Side-chain replacements in a minibinder against a DUF3037 protein

The target is a DUF3037 domain-containing protein from Bacteroidales.

Target sequence: MHDRDLYEYAVIRYVPDIEREEFVNVGLVMMCKRRRWMRVDIDVDCKRIGCISSIHSYDEIARQLSTFTSISAGEKHAGPIAVLPVEERFRWLTAVKSCCIQTSRPHPGFSDNLEHTFERLMNRLVR

Starting minibinder sequence: SSEELFNAYRSLYFKYAAKFQEVSDDKEDQYKFNKDLFDLYMEYKKEGKSAEEFRKKAEEFLEKEIEEYEKKN

Here is the predicted structure of the unmutated complex.
Amino acid sequence: MHDRDLYEYAVIRYVPDIEREEFVNVGLVMMCKRRRWMRVDIDVDCKRIGCISSIHSYDEIARQLSTFTSISAGEKHAGPIAVLPVEERFRWLTAVKSCCIQTSRPHPGFSDNLEHTFERLMNRLVR
Amino acid sequence: SSEELFNAYRSLYFKYAAKFQEVSDDKEDQYKFNKDLFDLYMEYKKEGKSAEEFRKKAEEFLEKEIEEYEKKN
């Protein structure tokens, strides 16, 4: 239907050691190009983090996640990437990298209500 | 490769944007700092330089920038 929005989402992951292939889901990023819409929510469970690593402090993890949030929201201070169109910011955020904050690959879907879909995915995949 | 260079840039960006926020709350200074890394990445990309050379140069450059910023404050 022409009223449904095509979205993409990715799960934000804490990955302490890429060679161990272990991670904990710590947030969600979701984007709809047509509506120039993107949303990020973060929910770090210190108990889960502690189960897979003690290498990084909670403050260090939180700082890297705040950078993720700033680019997602288009906050200019985050640099030239933050002023790009929403899809380009989403592609940049979800590209594969070797740092302790990564994402899943993007997953497409259709939604009648982006905010409701976001909350449902956040509850199911992160919380 | 171009993919390796991009991955190096993004990895350094996450590390250093967070690190610079520890020493500055000034939004214009944060933008300039993040833009300096972006500009260096674009230079290396245009010239086809290696990710390894970029990572070494960028780390040296950004650590110096942070140190100089801390001295002024």
């Amino acid at each position: 239907m022409h009223d449904r929005d095509l979205y993409e989402y990715a799960v934000i992951r804490y990955v302490p050691d890429i060679e161990r292939e272990e991670f904990v889901n710590v947030g969600l990023v979701m984007m709809c190009k047509r509506r120039r819409w993107m949303r990020v929510d973060i929910d770090v469970d210190c108990k889960r983090i502690g189960c897979i690593s003690s290498i990084h402090s909670y403050d260090e993890i939180a700082r890297q996640l705040s950078t993720f949030t700033s680019i997602s929201a288009g906050e200019k201070h985050a640099g030239p990437i933050a002023v790009l169109p929403v899809e380009e910011r989403f592609r940049w955020l979800t590209a594969v990298k070797s740092c302790c904050i990564q994402t899943s690959r993007p997953h497409p879907g259709f939604s009648d209500n982006l905010e409701h879909t976001f909350e449902r995915l956040m509850n199911r995949l992160v919380r | 490769s171009s993919e390796e260079l991009f991955n190096a840039y993004r990895s350094l960006y996450f590390k250093y944007a967070a690190k610079f926020q520890e020493v500055s709350d000034d939004k214009e200074d944060q933008y300039k700092f993040n833009k300096d890394l972006f500009d260096l990445y674009m230079e290396y990309k245009k010239e086809g330089k290696s990710a390894e050379e970029f990572r070494k140069k960028a780390e040296e450059f950004l650590e110096k920038e942070i140190e100089e910023y801390e001295k002024k404050n």

Every structure and every effect on binding described here is a computed prediction, not a measurement.

Round 1. K35I alters helix 2 of the starting design, our first baseline, where the lysine rests against target P80. The variant should bind less tightly than the baseline, and it is set aside. It cannot be placed reliably on the target, so there are no new contacts to inspect. Perhaps lysine's flexible stem lies along the proline in a way that a short, branched side chain cannot.

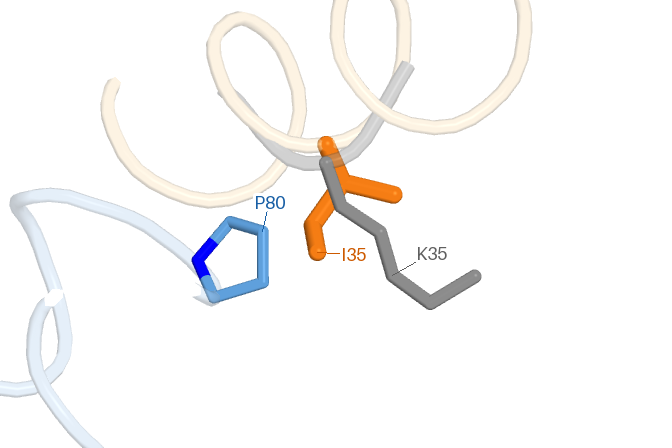
K35I is shown beside target P80, with the old side chain in gray, the new one in orange and the target in blue. Only one of the repeated predictions is pictured each time, with dashes for its possible hydrogen bonds; a bond that most other predictions lack is treated as absent in the text.

Round 2. F14L replaces a helix 1 phenylalanine that packs against target F68, W92 and K97. What it produces is weaker predicted binding, so F14 stays. Leucine keeps target W92 and meets T67 and V96, but loses F68 and K97. A flat ring probably fits among these aromatic neighbours better than a smaller aliphatic group.

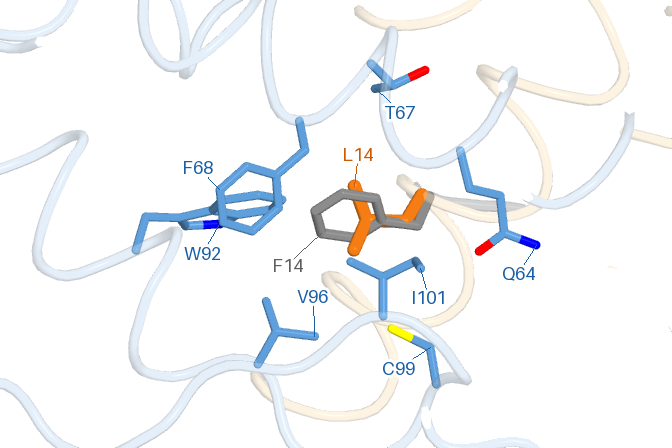
F14L is shown among target Q64, T67, F68, W92, V96, C99 and I101.

Round 3. N34D changes a helix 2 asparagine that hydrogen bonds to the backbone of target H77 and A78 and leans on A78. The change seems to hurt badly in the prediction and is dropped. No dependable bound arrangement emerges. Asparagine can donate hydrogen bonds to backbone carbonyls, whereas aspartate cannot and adds a negative charge, which may explain the loss.

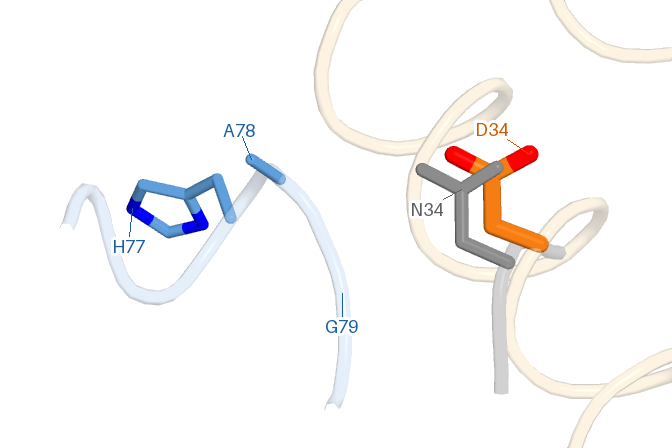
N34D is shown with target H77, A78 and G79.

Round 4. Y31S removes a helix 2 ring from a residue that lies against target K76, H77 and G79 and shares a backbone-to-backbone hydrogen bond with H77. The variant is expected to bind less tightly than the baseline, so Y31 remains. Serine touches only target H77. Binder Q21 gains a hydrogen bond to target S66, apparently too little to make up for the ring's broad coverage.

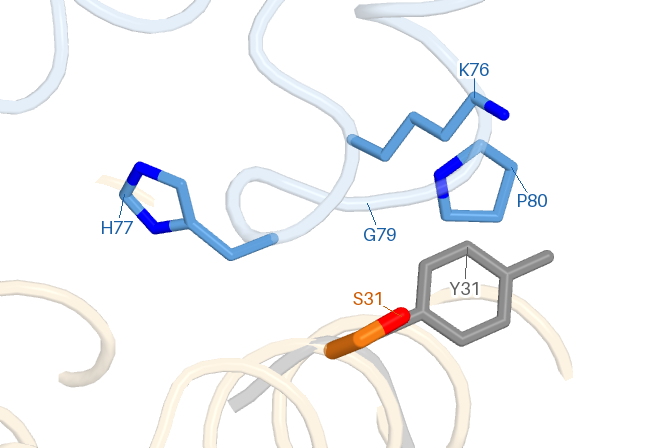
Y31S is shown with target K76, H77, G79 and P80.

Round 5. E22Y replaces a helix 1 glutamate that lies against target R63 and forms a salt bridge with it. The computed result is essentially unaltered binding, and the baseline keeps E22. Tyrosine still packs against target R63 and hydrogen bonds to both it and D59, while binder N34 loses its bond to the backbone of target A78. The gains and losses plausibly cancel.

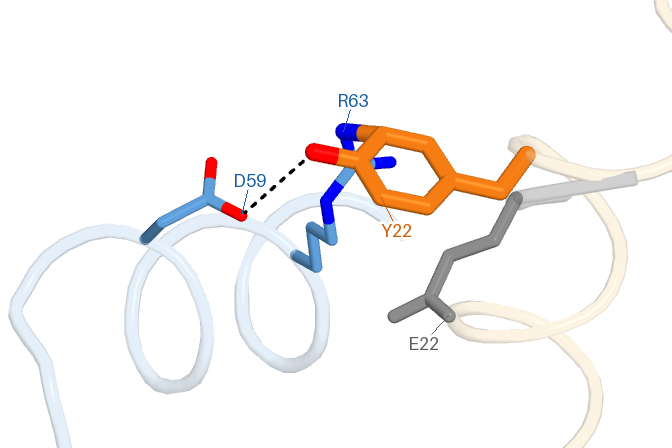
E22Y is shown with target D59 and R63.

Round 6. Y13M changes a helix 1 tyrosine that contacts target T67, I71 and W92 and hydrogen bonds to the backbone of A78. The change seems to help predicted binding, and this variant becomes the baseline. Methionine keeps the same packing partners without the hydrogen bond. Binder N7 now reaches target K97 and binder F14 reaches target Q64, though binder Y31 stops packing against target H77. A slimmer side chain may settle here more easily than a rigid ring, outweighing the lost bond.

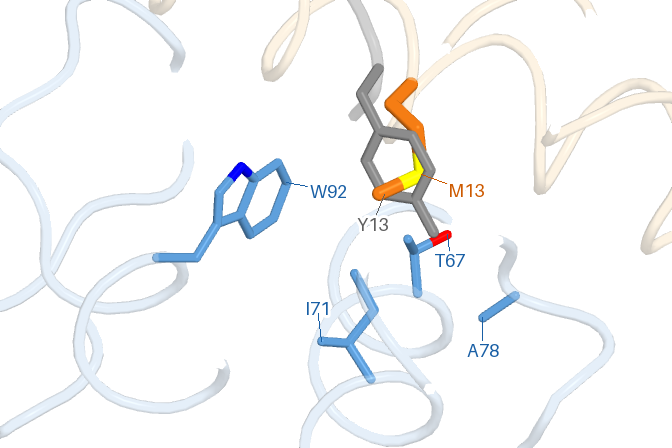
Y13M is shown with target T67, I71, A78 and W92.

Round 7. N7A shortens the helix 1 asparagine that now rests on target K97. The variant should bind about as well as the baseline, and it is not carried forward. Alanine only grazes K97, and contacts shuffle elsewhere: binder S11 and A18 pick up target S98 and Q64, respectively, while binder R10 and F14 lose target K97 and I101. The asparagine's packing appears easy to compensate for in this design.

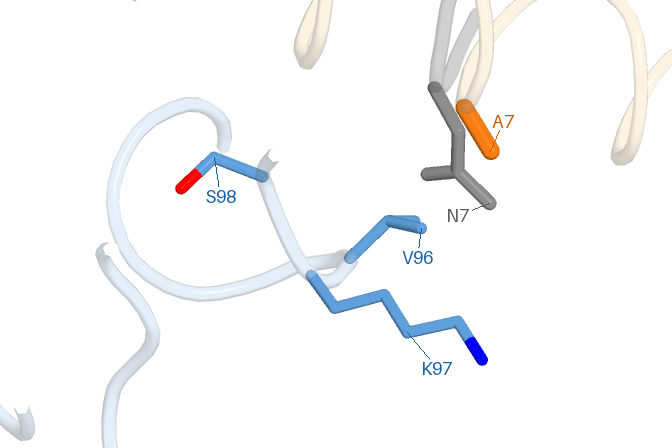
N7A is shown with target V96, K97 and S98.

Round 8. Y31I returns to the helix 2 tyrosine, which in this baseline covers target K76 and G79. What it produces is much weaker predicted binding, and the tyrosine is retained. The variant's position on the target is too uncertain to read contacts from. Isoleucine is hydrophobic, but it branches close to the backbone and probably cannot imitate a long, flat ring.

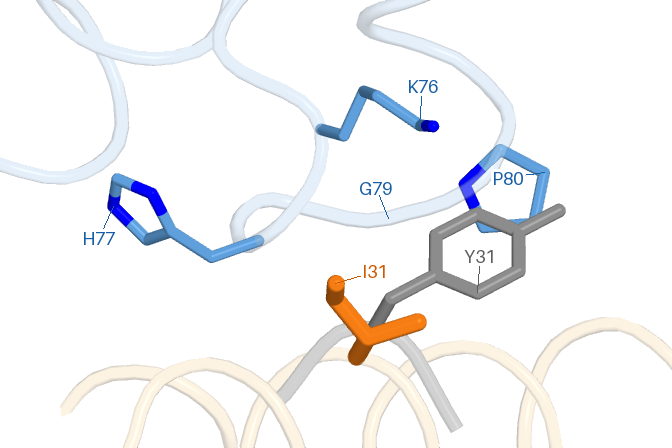
Y31I is shown with target K76, H77, G79 and P80.

Round 9. M13I exchanges the helix 1 methionine that sits against target T67, I71 and W92. The change seems to do next to nothing to modelled binding, so M13 stays. Isoleucine keeps only target W92, while binder R10 gains a hydrogen bond to the backbone of target I101. A medium-sized aliphatic side chain that reaches W92 may be all this position needs.

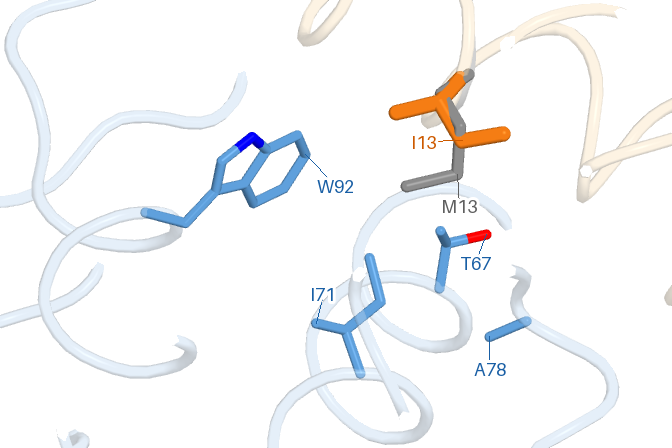
M13I is shown with target T67, I71, A78 and W92.

Round 10. Y31V puts valine in place of the helix 2 tyrosine lying over target K76 and G79. The variant is predicted to bind far less tightly than the baseline and is discarded. As with isoleucine, no trustworthy complex results. Serine, isoleucine and valine all fall short, which suggests that the ring's shape matters more than hydrophobicity alone.

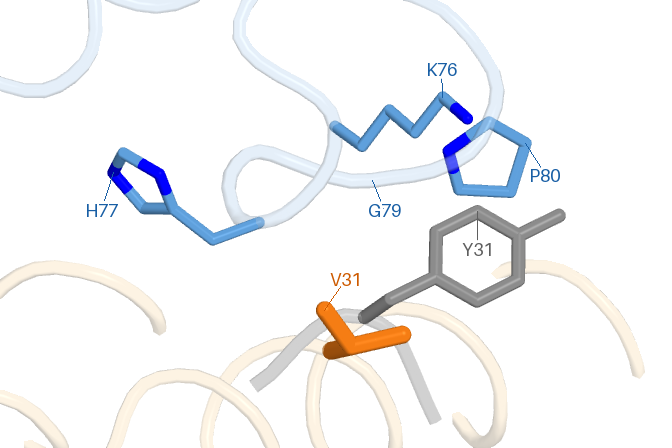
Y31V is shown with target K76, H77, G79 and P80.

Round 11. A18E adds length and charge to a helix 1 alanine that touches target R63. The computed result is much weaker binding, and the baseline stands. Glutamate packs against R63 and forms a salt bridge with it, while binder N7 loses target K97. These contacts do not explain so large a drop. Crowding, or repulsion from nearby target E60, might cost more than the salt bridge returns.

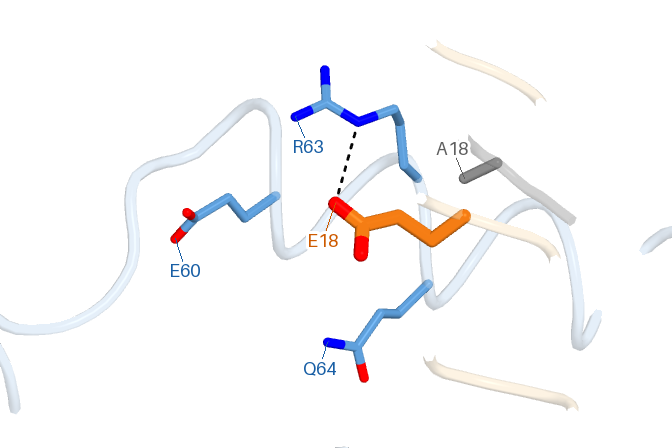
A18E is shown with target E60, R63 and Q64.

Round 12. F14W enlarges the helix 1 ring that now nestles among target Q64, T67, F68, W92 and I101. The change seems to hurt predicted binding severely and is not kept. Tryptophan holds target T67, F68 and W92 but trades Q64 and I101 for L93 and C99, and binder N7 comes off target K97. Given that leucine also fares worse, this pocket looks sized for phenylalanine.

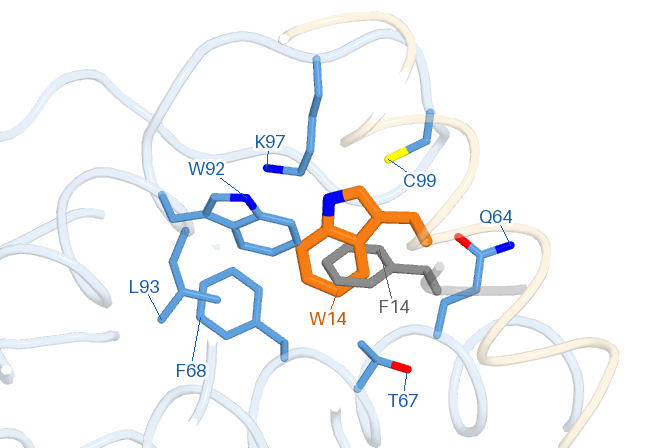
F14W is shown among target Q64, T67, F68, W92, L93, K97 and C99.

Round 13. N34D is now made in the design carrying Y13M, where the helix 2 asparagine hydrogen bonds to the backbone of target H77 and touches A78. The variant should bind far less tightly than the baseline, so N34 is kept. Once more it finds no reliable placement. The same outcome in both backgrounds supports the idea that this stretch of target backbone wants a neutral hydrogen bond donor.

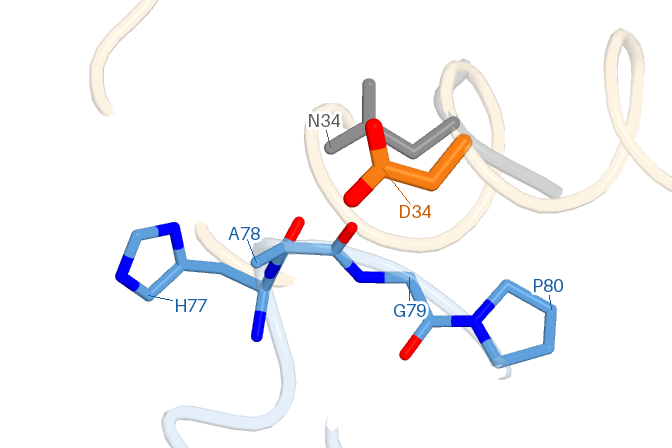
N34D, with the variant laid onto the earlier design's pose, is shown with target H77, A78, G79 and P80.

Round 14. M13W puts a large aromatic group on helix 1, where methionine contacts target T67, I71 and W92. What it produces is far weaker modelled binding, and methionine remains. Tryptophan keeps those partners and adds both packing and a backbone hydrogen bond at target A78. However, binder N7 loses target K97 and binder F14 loses target I101. As with tyrosine, bulk here probably buys local contacts at the expense of how the whole helix sits.

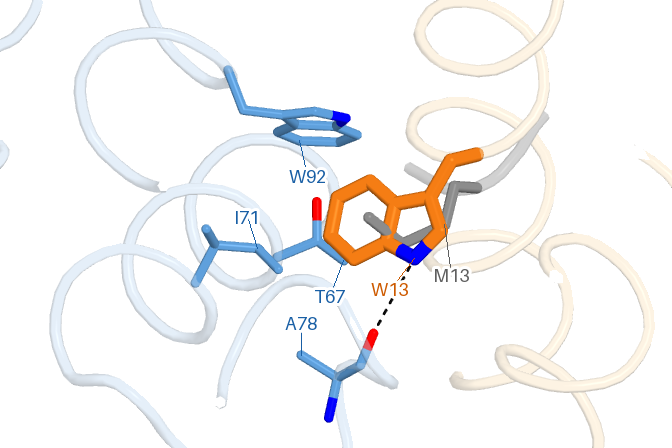
M13W is shown with target T67, I71, A78 and W92.

Round 15. A18G removes the helix 1 methyl group that meets target R63. The change seems to help in the prediction, and it joins Y13M in the baseline. Glycine only brushes target R63 and T67. Binder N7 loses target K97, and binder R10 loses its hydrogen bond to the backbone of target A95, so the contacts do not account for the gain. Read alongside A18E, it suggests that space is tight here, enough to offset glycine's usual cost to a helix.

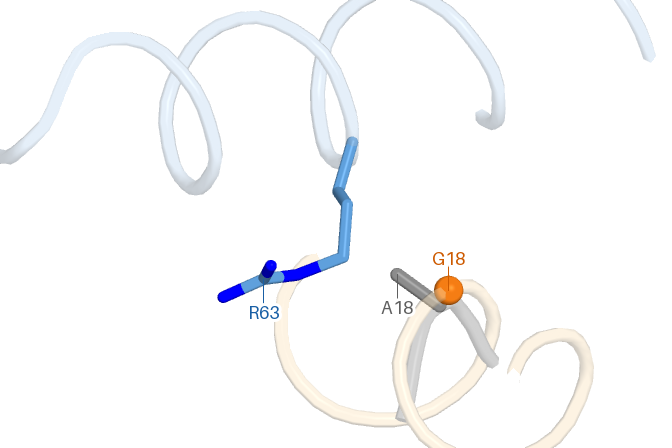
A18G is shown with target R63.

Round 16. N34M makes a nonpolar replacement for the helix 2 asparagine, still bonded to the backbone of target H77 and resting on A78. The variant is expected to bind much less tightly than the baseline and is left behind. Methionine lies against target A78 and G79 without the hydrogen bond, and the backbone bond between binder Y31 and target H77 also disappears. Like aspartate, methionine lacks a side-chain donor, the likely common cause.

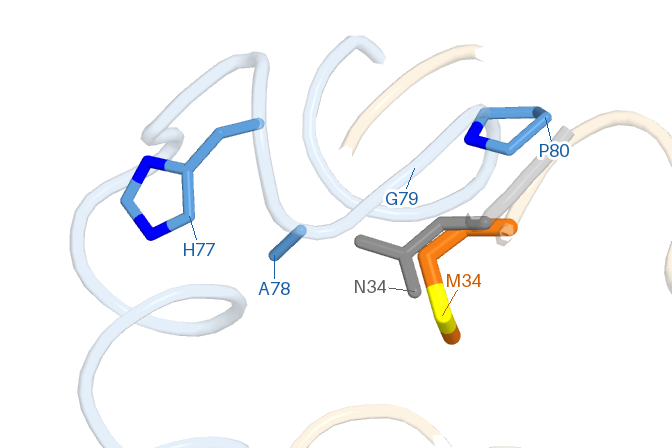
N34M is shown with target H77, A78, G79 and P80.

Round 17. F6M replaces a phenylalanine early in helix 1 that packs against target W92 and A95. What it produces is tighter predicted binding, and the variant becomes the baseline. Methionine makes only glancing contact with W92, but binder N7 regains target K97 and hydrogen bonds to the backbone and side chain of target S98. Binder R10 gives up a bond to the backbone of target L93, and binder Y31 loses target P80. Removing the ring may let this end of the helix settle against the target loop around S98.

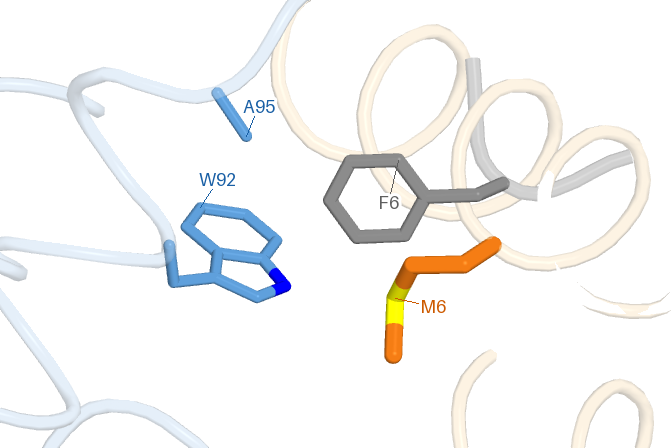
F6M is shown with target W92 and A95.

The best design of the series is F6M+Y13M+A18G. It is predicted to bind far better than the starting design, and its interface is modelled with confidence.

Final sequence: SSEELMNAYRSLMFKYAGKFQEVSDDKEDQYKFNKDLFDLYMEYKKEGKSAEEFRKKAEEFLEKEIEEYEKKN

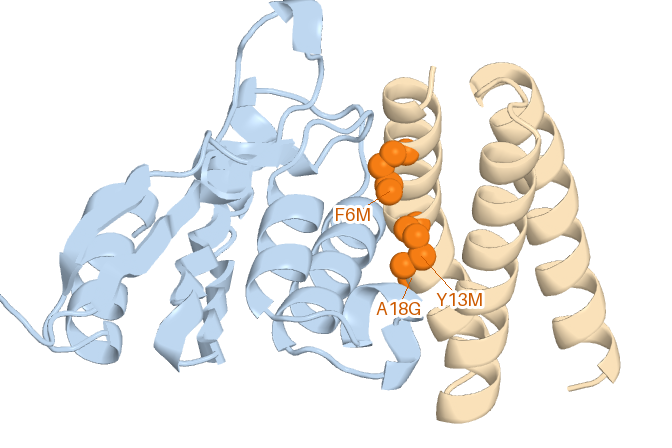
The whole final complex is shown with the target in pale blue, the binder in pale orange and the F6M+Y13M+A18G replacements as orange spheres.

On binder helix 1, the predictions favor phenylalanine at position 14, seated among target Q64, T67, F68, W92, K97, C99 and I101. Both leucine and tryptophan fit less well. Binder Y9, R10 and M13 also gather around target W92, while binder N7, R10 and S11 hydrogen bond to the target loop from V96 to S98. Around this core, less bulk is favored: methionine at 6, methionine or isoleucine at 13, and glycine at 18. Position 22 accepts glutamate or tyrosine opposite target R63. Position 7 tolerates alanine, although that comparison precedes its bonds to target S98.

On binder helix 2, the predictions favor tyrosine at 31, spread over target K76, H77 and G79, and asparagine at 34, bonded to the backbone of target H77. Lysine is preferred to isoleucine at 35, where it joins binder F38 against target P80.

The choices to avoid, on these predictions, are large rings at binder positions 6 and 13, a smaller or larger substitute for F14, glutamate at 18, small or branched residues at 31, and loss of the donor at 34. An added salt bridge or hydrogen bond appears to count for less on this target than side chains sized to let both helices sit well.